# Mutating a nanobody against a bacterial winged helix-turn-helix regulator

The surface covered by the nanobody was a mostly helical face of a bacterial winged helix-turn-helix transcriptional regulator. Two stretches of the target chain, far apart in sequence, formed it together with nearby loop residues, presenting a mix of aromatic, aliphatic and charged side chains.

Target sequence: MQLNLNPCPVGVTLALISDKWKIYIIHELQGGPRRPGEMRRLLKGISQKVLTENLRSMEKDGLLIRAVCGEVPPRVEYSLTELGGSLSPGLEAMFDWGSEYLQR

Starting nanobody sequence: EVQLVESGGGLVQAGGSLRLSCVASGIEVSYRRLAWYRQPPGNERDWVATISLYGTKYADSVKGRFTVSRDNAKNTLYLQMNSLEPEDTATYYCWDPFLEIWGQGTLVTVSS

All structures and binding outcomes described here were computed by a structure prediction model, and none was measured. Residues are numbered sequentially along each chain, without an antibody numbering scheme. Each mutant was made from the current lead, initially the starting nanobody, and compared with it.

## 1. G26L + R33L

The mutant G26L + R33L was level with the current lead by the score and was not kept. In the binder's first hypervariable loop, CDR1, Gly26 had grazed target Leu42, whereas Leu26 found no lasting partner. Leu33 still lay against target Phe95 but gave up the arginine's salt bridges to target Glu92 and Asp96, suggesting that these were dispensable.

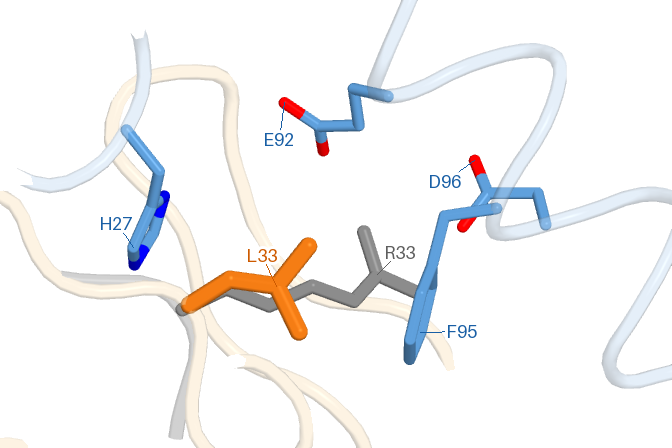
R33L beside target His27, Glu92, Phe95 and Asp96, with the old side chain in gray, the new one in orange and target residues in blue. Here and below, any dashes link polar atoms that lie close in one sampled model; only those that persist from model to model count as bonds in the text.

## 2. R33M

R33M made no appreciable difference in silico, and the current lead stood. Methionine exchanged the salt bridges to target Glu92 and Asp96 for packing against Glu92, while keeping the Phe95 contact. Charged groups must shed water to pair, which may explain why a neutral chain served as well.

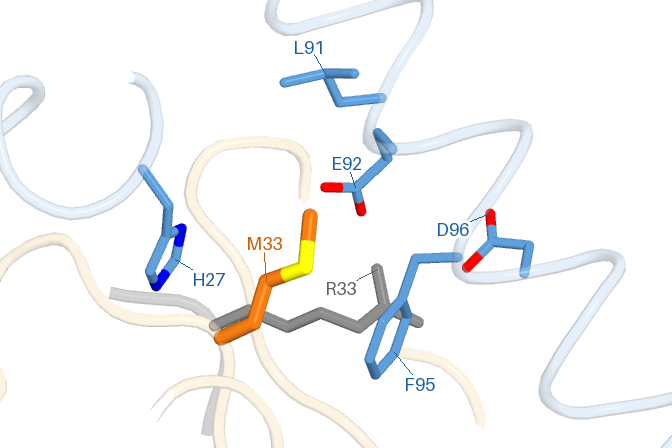
R33M with target His27, Leu91, Glu92, Phe95 and Asp96.

## 3. L53M

L53M, in CDR2, gave an equivalent predicted binder and was set aside. Leucine and methionine both rested against target Gln30. They are similar in size and both nonpolar, so the more flexible chain apparently offered nothing new.

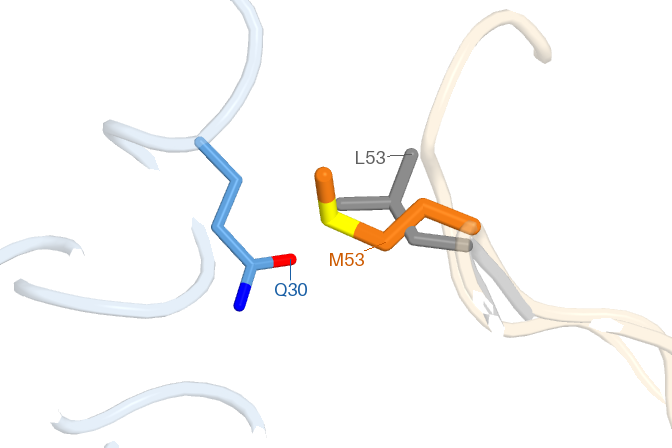
L53M next to target Gln30.

## 4. E28D + L53H + P97L

The combination E28D + L53H + P97L underperformed badly in silico and was dropped. In the current lead, binder Glu28 formed a salt bridge with target Arg34, Leu53 met target Gln30, and Pro97 of CDR3 lay on target Phe95. The mutant could not be placed reliably on the target. A shorter acid, a more polar side chain or a loop loosened by losing proline could each have contributed.

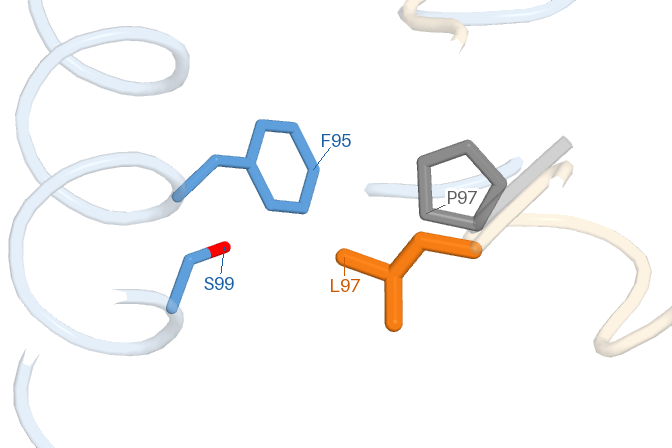
P97L near target Phe95 and Ser99.

## 5. F98W

With F98W, the nanobody was neither superior nor inferior by the score, so Phe98 stayed. At this CDR3 position, tryptophan covered the same target residues as phenylalanine: Ile23, Tyr24, His27 and Phe95. It added a hydrogen bond to target His27, and binder Glu1 gained a salt bridge to target Arg41, but these brought no evident benefit.

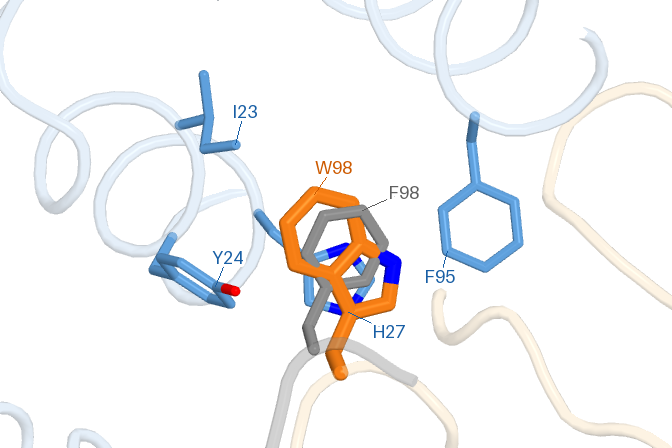
F98W among target Ile23, Tyr24, His27 and Phe95.

## 6. S52M + L53V + F98I

S52M + L53V + F98I produced a far poorer predicted binder and was discarded. Previously, binder Ser52 had hydrogen-bonded to target Glu92, Leu53 had met target Gln30, and Phe98 had occupied a largely aromatic patch. No dependable pose emerged for the mutant. Losing the hydroxyl or the ring was a plausible cause, though the mutations could not be separated.

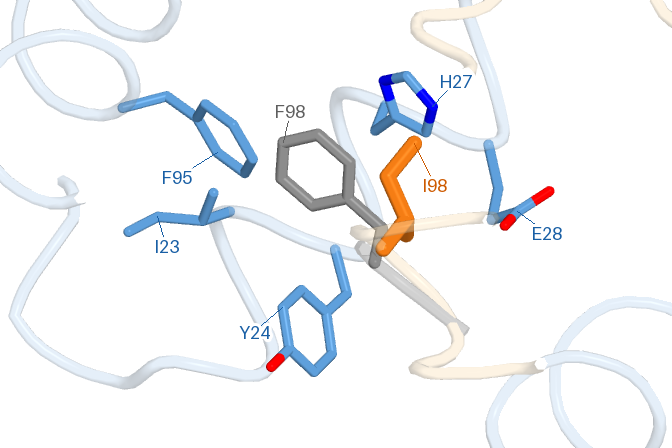
F98I, with the mutant laid onto the earlier design's pose, beside target Ile23, Tyr24, His27, Glu28 and Phe95.

## 7. R33F

R33F outperformed the current lead in silico and was carried forward. The salt bridges to target Glu92 and Asp96 disappeared, and the new ring packed against target His27, Leu91, Glu92 and Phe95. Elsewhere, binder Ile27 reached target Leu42, and binder Thr50 reached target Phe95. A broad, flat ring seemed to span the two helical stretches in a way that leucine and methionine had not.

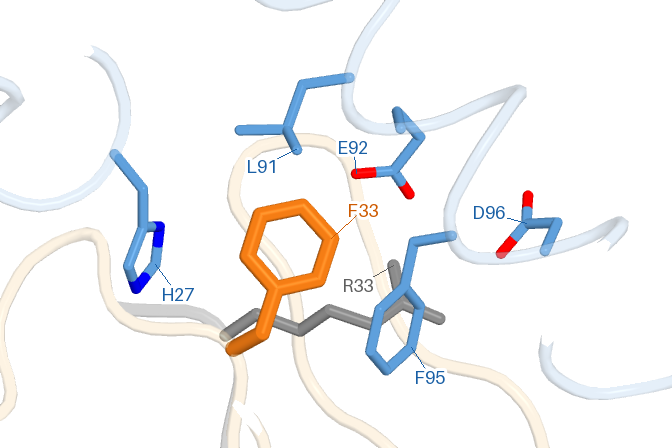
R33F with target His27, Leu91, Glu92, Phe95 and Asp96.

## 8. I27E

By the score, the CDR1 mutation I27E was greatly inferior, and it was rejected. Binder Ile27 had made a hydrophobic contact with target Leu42, while the mutant's position on the target was uncertain. A carboxylate may have been costly in these nonpolar surroundings, or may have disturbed the loop itself.

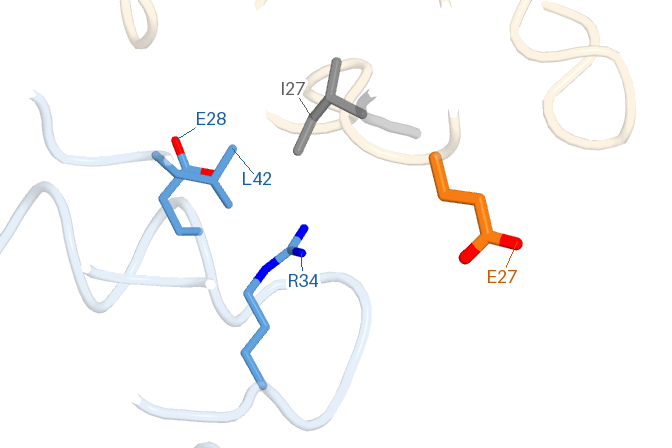
I27E, superimposed on the earlier design's pose, near target Glu28, Arg34 and Leu42.

## 9. F33K + F98L

The mutant F33K + F98L was a much poorer predicted binder and went no further. Both binder rings had contacted target His27, Leu91 and Phe95, with Phe33 also reaching target Glu92 and Phe98 target Tyr24. Without them, no trustworthy complex was obtained. Lost aromatic packing was a likely reason, but each mutation's share remained unknown.

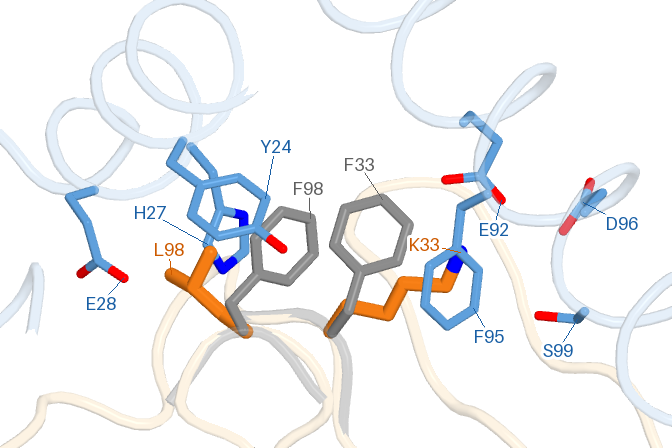
F98L and F33K, overlaid on the earlier design's pose, with target Tyr24, His27, Glu28, Glu92, Phe95, Asp96 and Ser99.

## 10. F33L

F33L underperformed in silico, so Phe33 was retained. Leucine touched only target Phe95, leaving target His27, Leu91 and Glu92 behind. Binder Thr50 and Phe98 also came away from target Phe95. Hydrophobicity alone therefore appeared insufficient to match the ring, which may also have helped seat its neighbours.

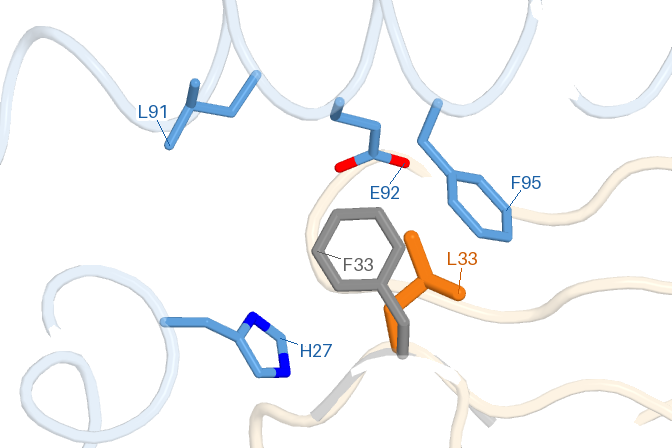
F33L beside target His27, Leu91, Glu92 and Phe95.

## 11. Y54F

Y54F matched the current lead by the score and was not adopted. This CDR2 ring lay across target Ser88, Pro89 and Glu92 with or without its hydroxyl, implying that the hydroxyl contributed little.

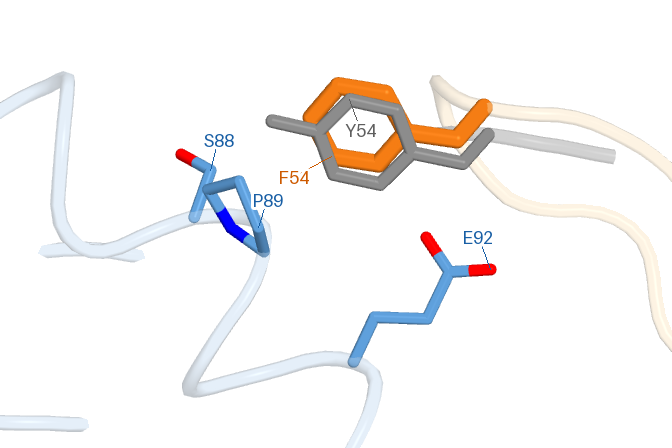
Y54F with target Ser88, Pro89 and Glu92.

## 12. Y54F + F98M

The pair Y54F + F98M was inferior by the score and was not kept. Binder Phe54 preserved the tyrosine's contacts. Met98 held on to target Tyr24, His27 and Leu91 but lost Phe95, while binder Phe33 gained a backbone hydrogen bond to target His27. Because Y54F alone had been neutral, F98M was the likelier cause, perhaps because a flexible chain fitted this aromatic patch less well than a ring.

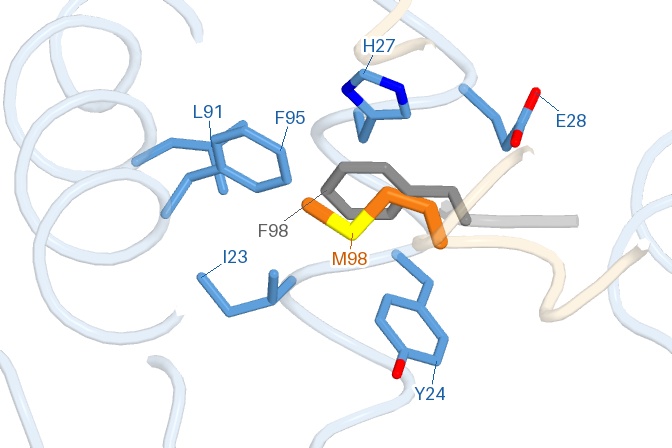
F98M among target Ile23, Tyr24, His27, Glu28, Leu91 and Phe95.

## 13. R32K + S52T + F98W

R32K + S52T + F98W yielded a better predicted binder, which became the current lead. Binder Lys32 kept the arginine's packing on target His27 and salt bridge to target Glu28, added a hydrogen bond to His27, and no longer crowded the positive charge of target Arg34. Thr52 preserved the hydrogen bond to target Glu92 and, with its extra methyl group, packed against Glu92 and Phe95.

Trp98 traded target Leu91 for Ile23 and also hydrogen-bonded to target His27. Binder Tyr31 gained contact with that histidine, whereas binder Ile27 left target Leu42 and Phe33 left target Leu91. No single mutation could be credited, and F98W alone had been neutral in an earlier background.

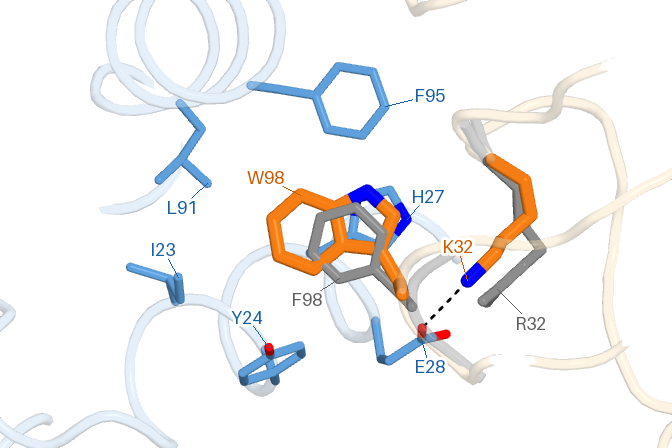
F98W and R32K with target Ile23, Tyr24, His27, Glu28, Leu91 and Phe95.

## 14. T52N

In silico, T52N underperformed by a wide margin and was rejected. Asparagine still touched target Glu92 but moved its hydrogen bond to target Asp96 and lost the Phe95 contact. The backbone hydrogen bond from binder Tyr54 to target Glu92 also vanished. In CDR3, Leu99 now met target Glu28, and binder Asp96 came close to that same acid. The longer amide may have shifted CDR2 out of register with target Glu92.

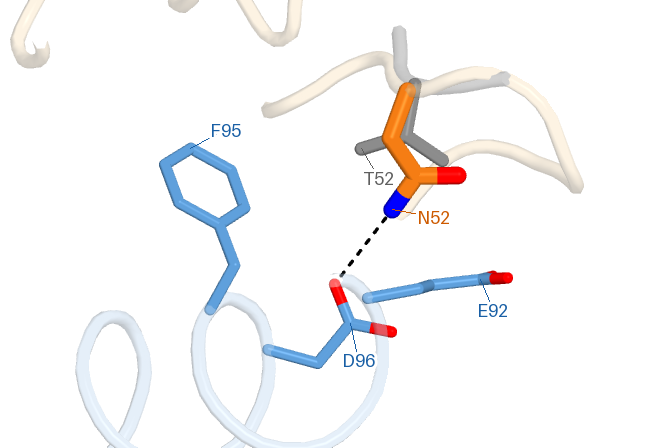
T52N near target Glu92, Phe95 and Asp96.

## 15. T52I + L53I

T52I + L53I was far inferior by the score, leaving the current lead unchanged. Binder Ile52 packed against target Glu92 and Phe95 but lacked the hydroxyl for threonine's hydrogen bond. Ile53, like leucine, only skimmed target Gln30, Ser88 and Glu92. Binder Tyr54 lost its contact with target Pro89 and its backbone hydrogen bond to Glu92. This again suggested a need for hydrogen bonds to that glutamate, although L53I could have contributed.

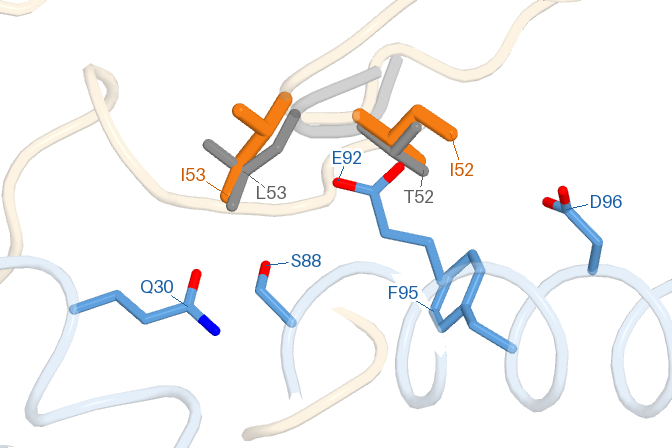
T52I and L53I beside target Gln30, Ser88, Glu92, Phe95 and Asp96.

## 16. Y54R

Y54R left predicted binding essentially unchanged and was not carried forward. Arginine abandoned the ring's packing on target Ser88 and Pro89, but kept both the contact with target Glu92 and the backbone hydrogen bond to it. The ring at this position thus seemed expendable.

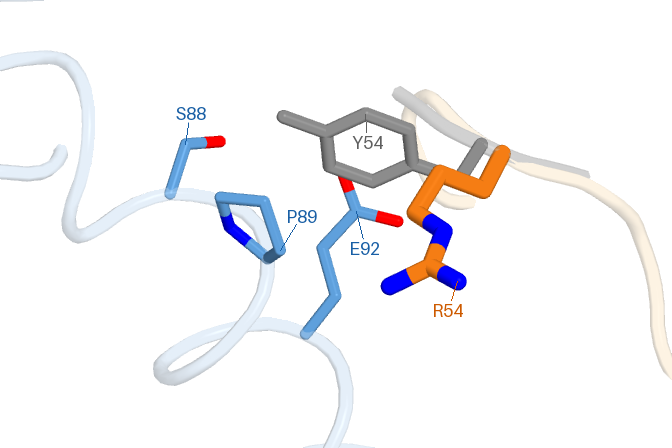
Y54R with target Ser88, Pro89 and Glu92.

## 17. K32E

The charge reversal K32E made a far poorer predicted binder and was discarded. Binder Lys32 had hydrogen-bonded to target His27 and paired with target Glu28, while the mutant had no well-defined placement. Setting an acid opposite that glutamate probably turned attraction into repulsion.

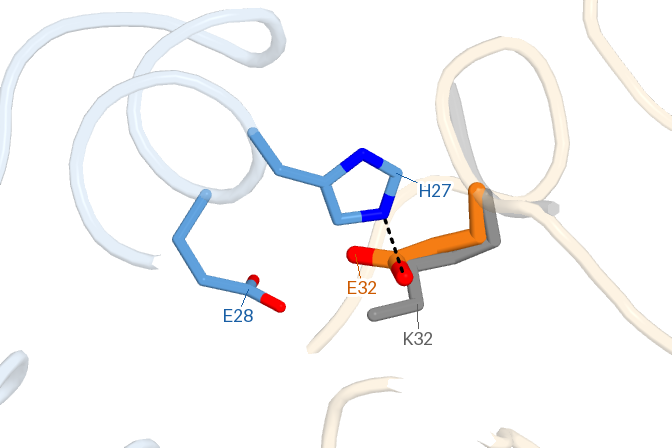
K32E next to target His27 and Glu28.

## 18. Y54D + G55K

Y54D + G55K was superior by the score, and both mutations were kept. Binder Asp54 only brushed target Glu92, surrendering the tyrosine's packing and backbone hydrogen bond. Where Gly55 had scarcely reached the target, Lys55 lay along Glu92 and formed a salt bridge with target Asp96. Binder Leu53 now packed against target Ser88 and Glu92 and supplied its own backbone hydrogen bond to Glu92. CDR2 appeared to have resettled on the acidic helix, though neither mutation was tested alone.

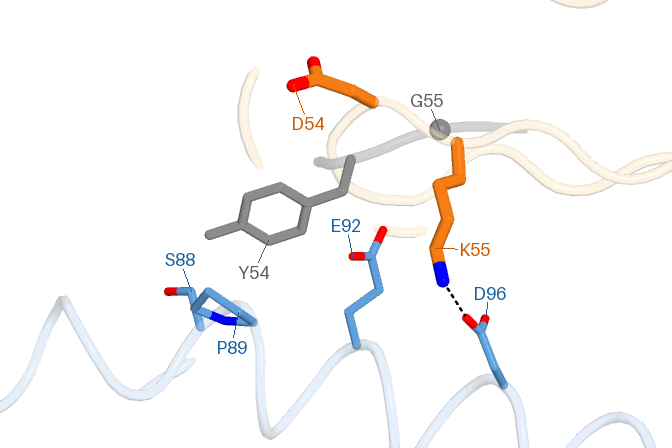
Y54D and G55K with target Ser88, Pro89, Glu92 and Asp96.

## The resulting nanobody

The best design overall was mutant 18, carrying R32K + F98W + S52T from mutant 13, R33F from mutant 7, and its own Y54D + G55K. It was a far better predicted binder than the starting nanobody, and its interface was modelled with confidence.

Final sequence: EVQLVESGGGLVQAGGSLRLSCVASGIEVSYKFLAWYRQPPGNERDWVATITLDKTKYADSVKGRFTVSRDNAKNTLYLQMNSLEPEDTATYYCWDPWLEIWGQGTLVTVSS

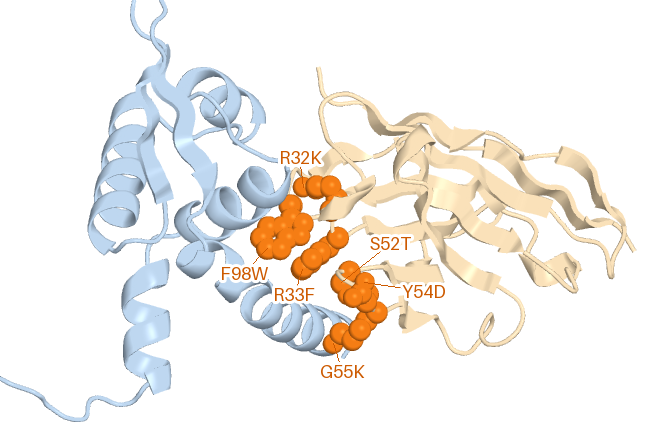
The whole final complex, with the target in pale blue, the binder in pale orange and the side chains that differ from the start as orange spheres.

## What this target wants from a binder

The predictions favored aromatic side chains at binder positions 33 and 98, both reaching target His27 and Phe95. Phenylalanine at 33 was the only gain traced to a single mutation, while phenylalanine and tryptophan both served at 98. Beside them, they favored a positive residue at binder position 32, facing target Glu28. Binder Tyr31 also covered target His27, Glu28, Gln30 and Gly31, but was never varied.

Along the acidic helix, the predictions favored a small hydroxyl-bearing residue at binder position 52 and a CDR2 backbone hydrogen bond, both directed at target Glu92. In the best design, binder Lys55 and Lys57 paired with target Asp96, and Lys57 also with target Glu100. Binder position 54 tolerated varied side chains.

The changes to avoid, by these predictions, were glutamate at binder positions 27 or 32, asparagine at 52, and leucine in place of the ring at 33. Nonaromatic residues at 98 and hydrophobic residues at 52 also fared poorly, although they were tested only alongside other mutations.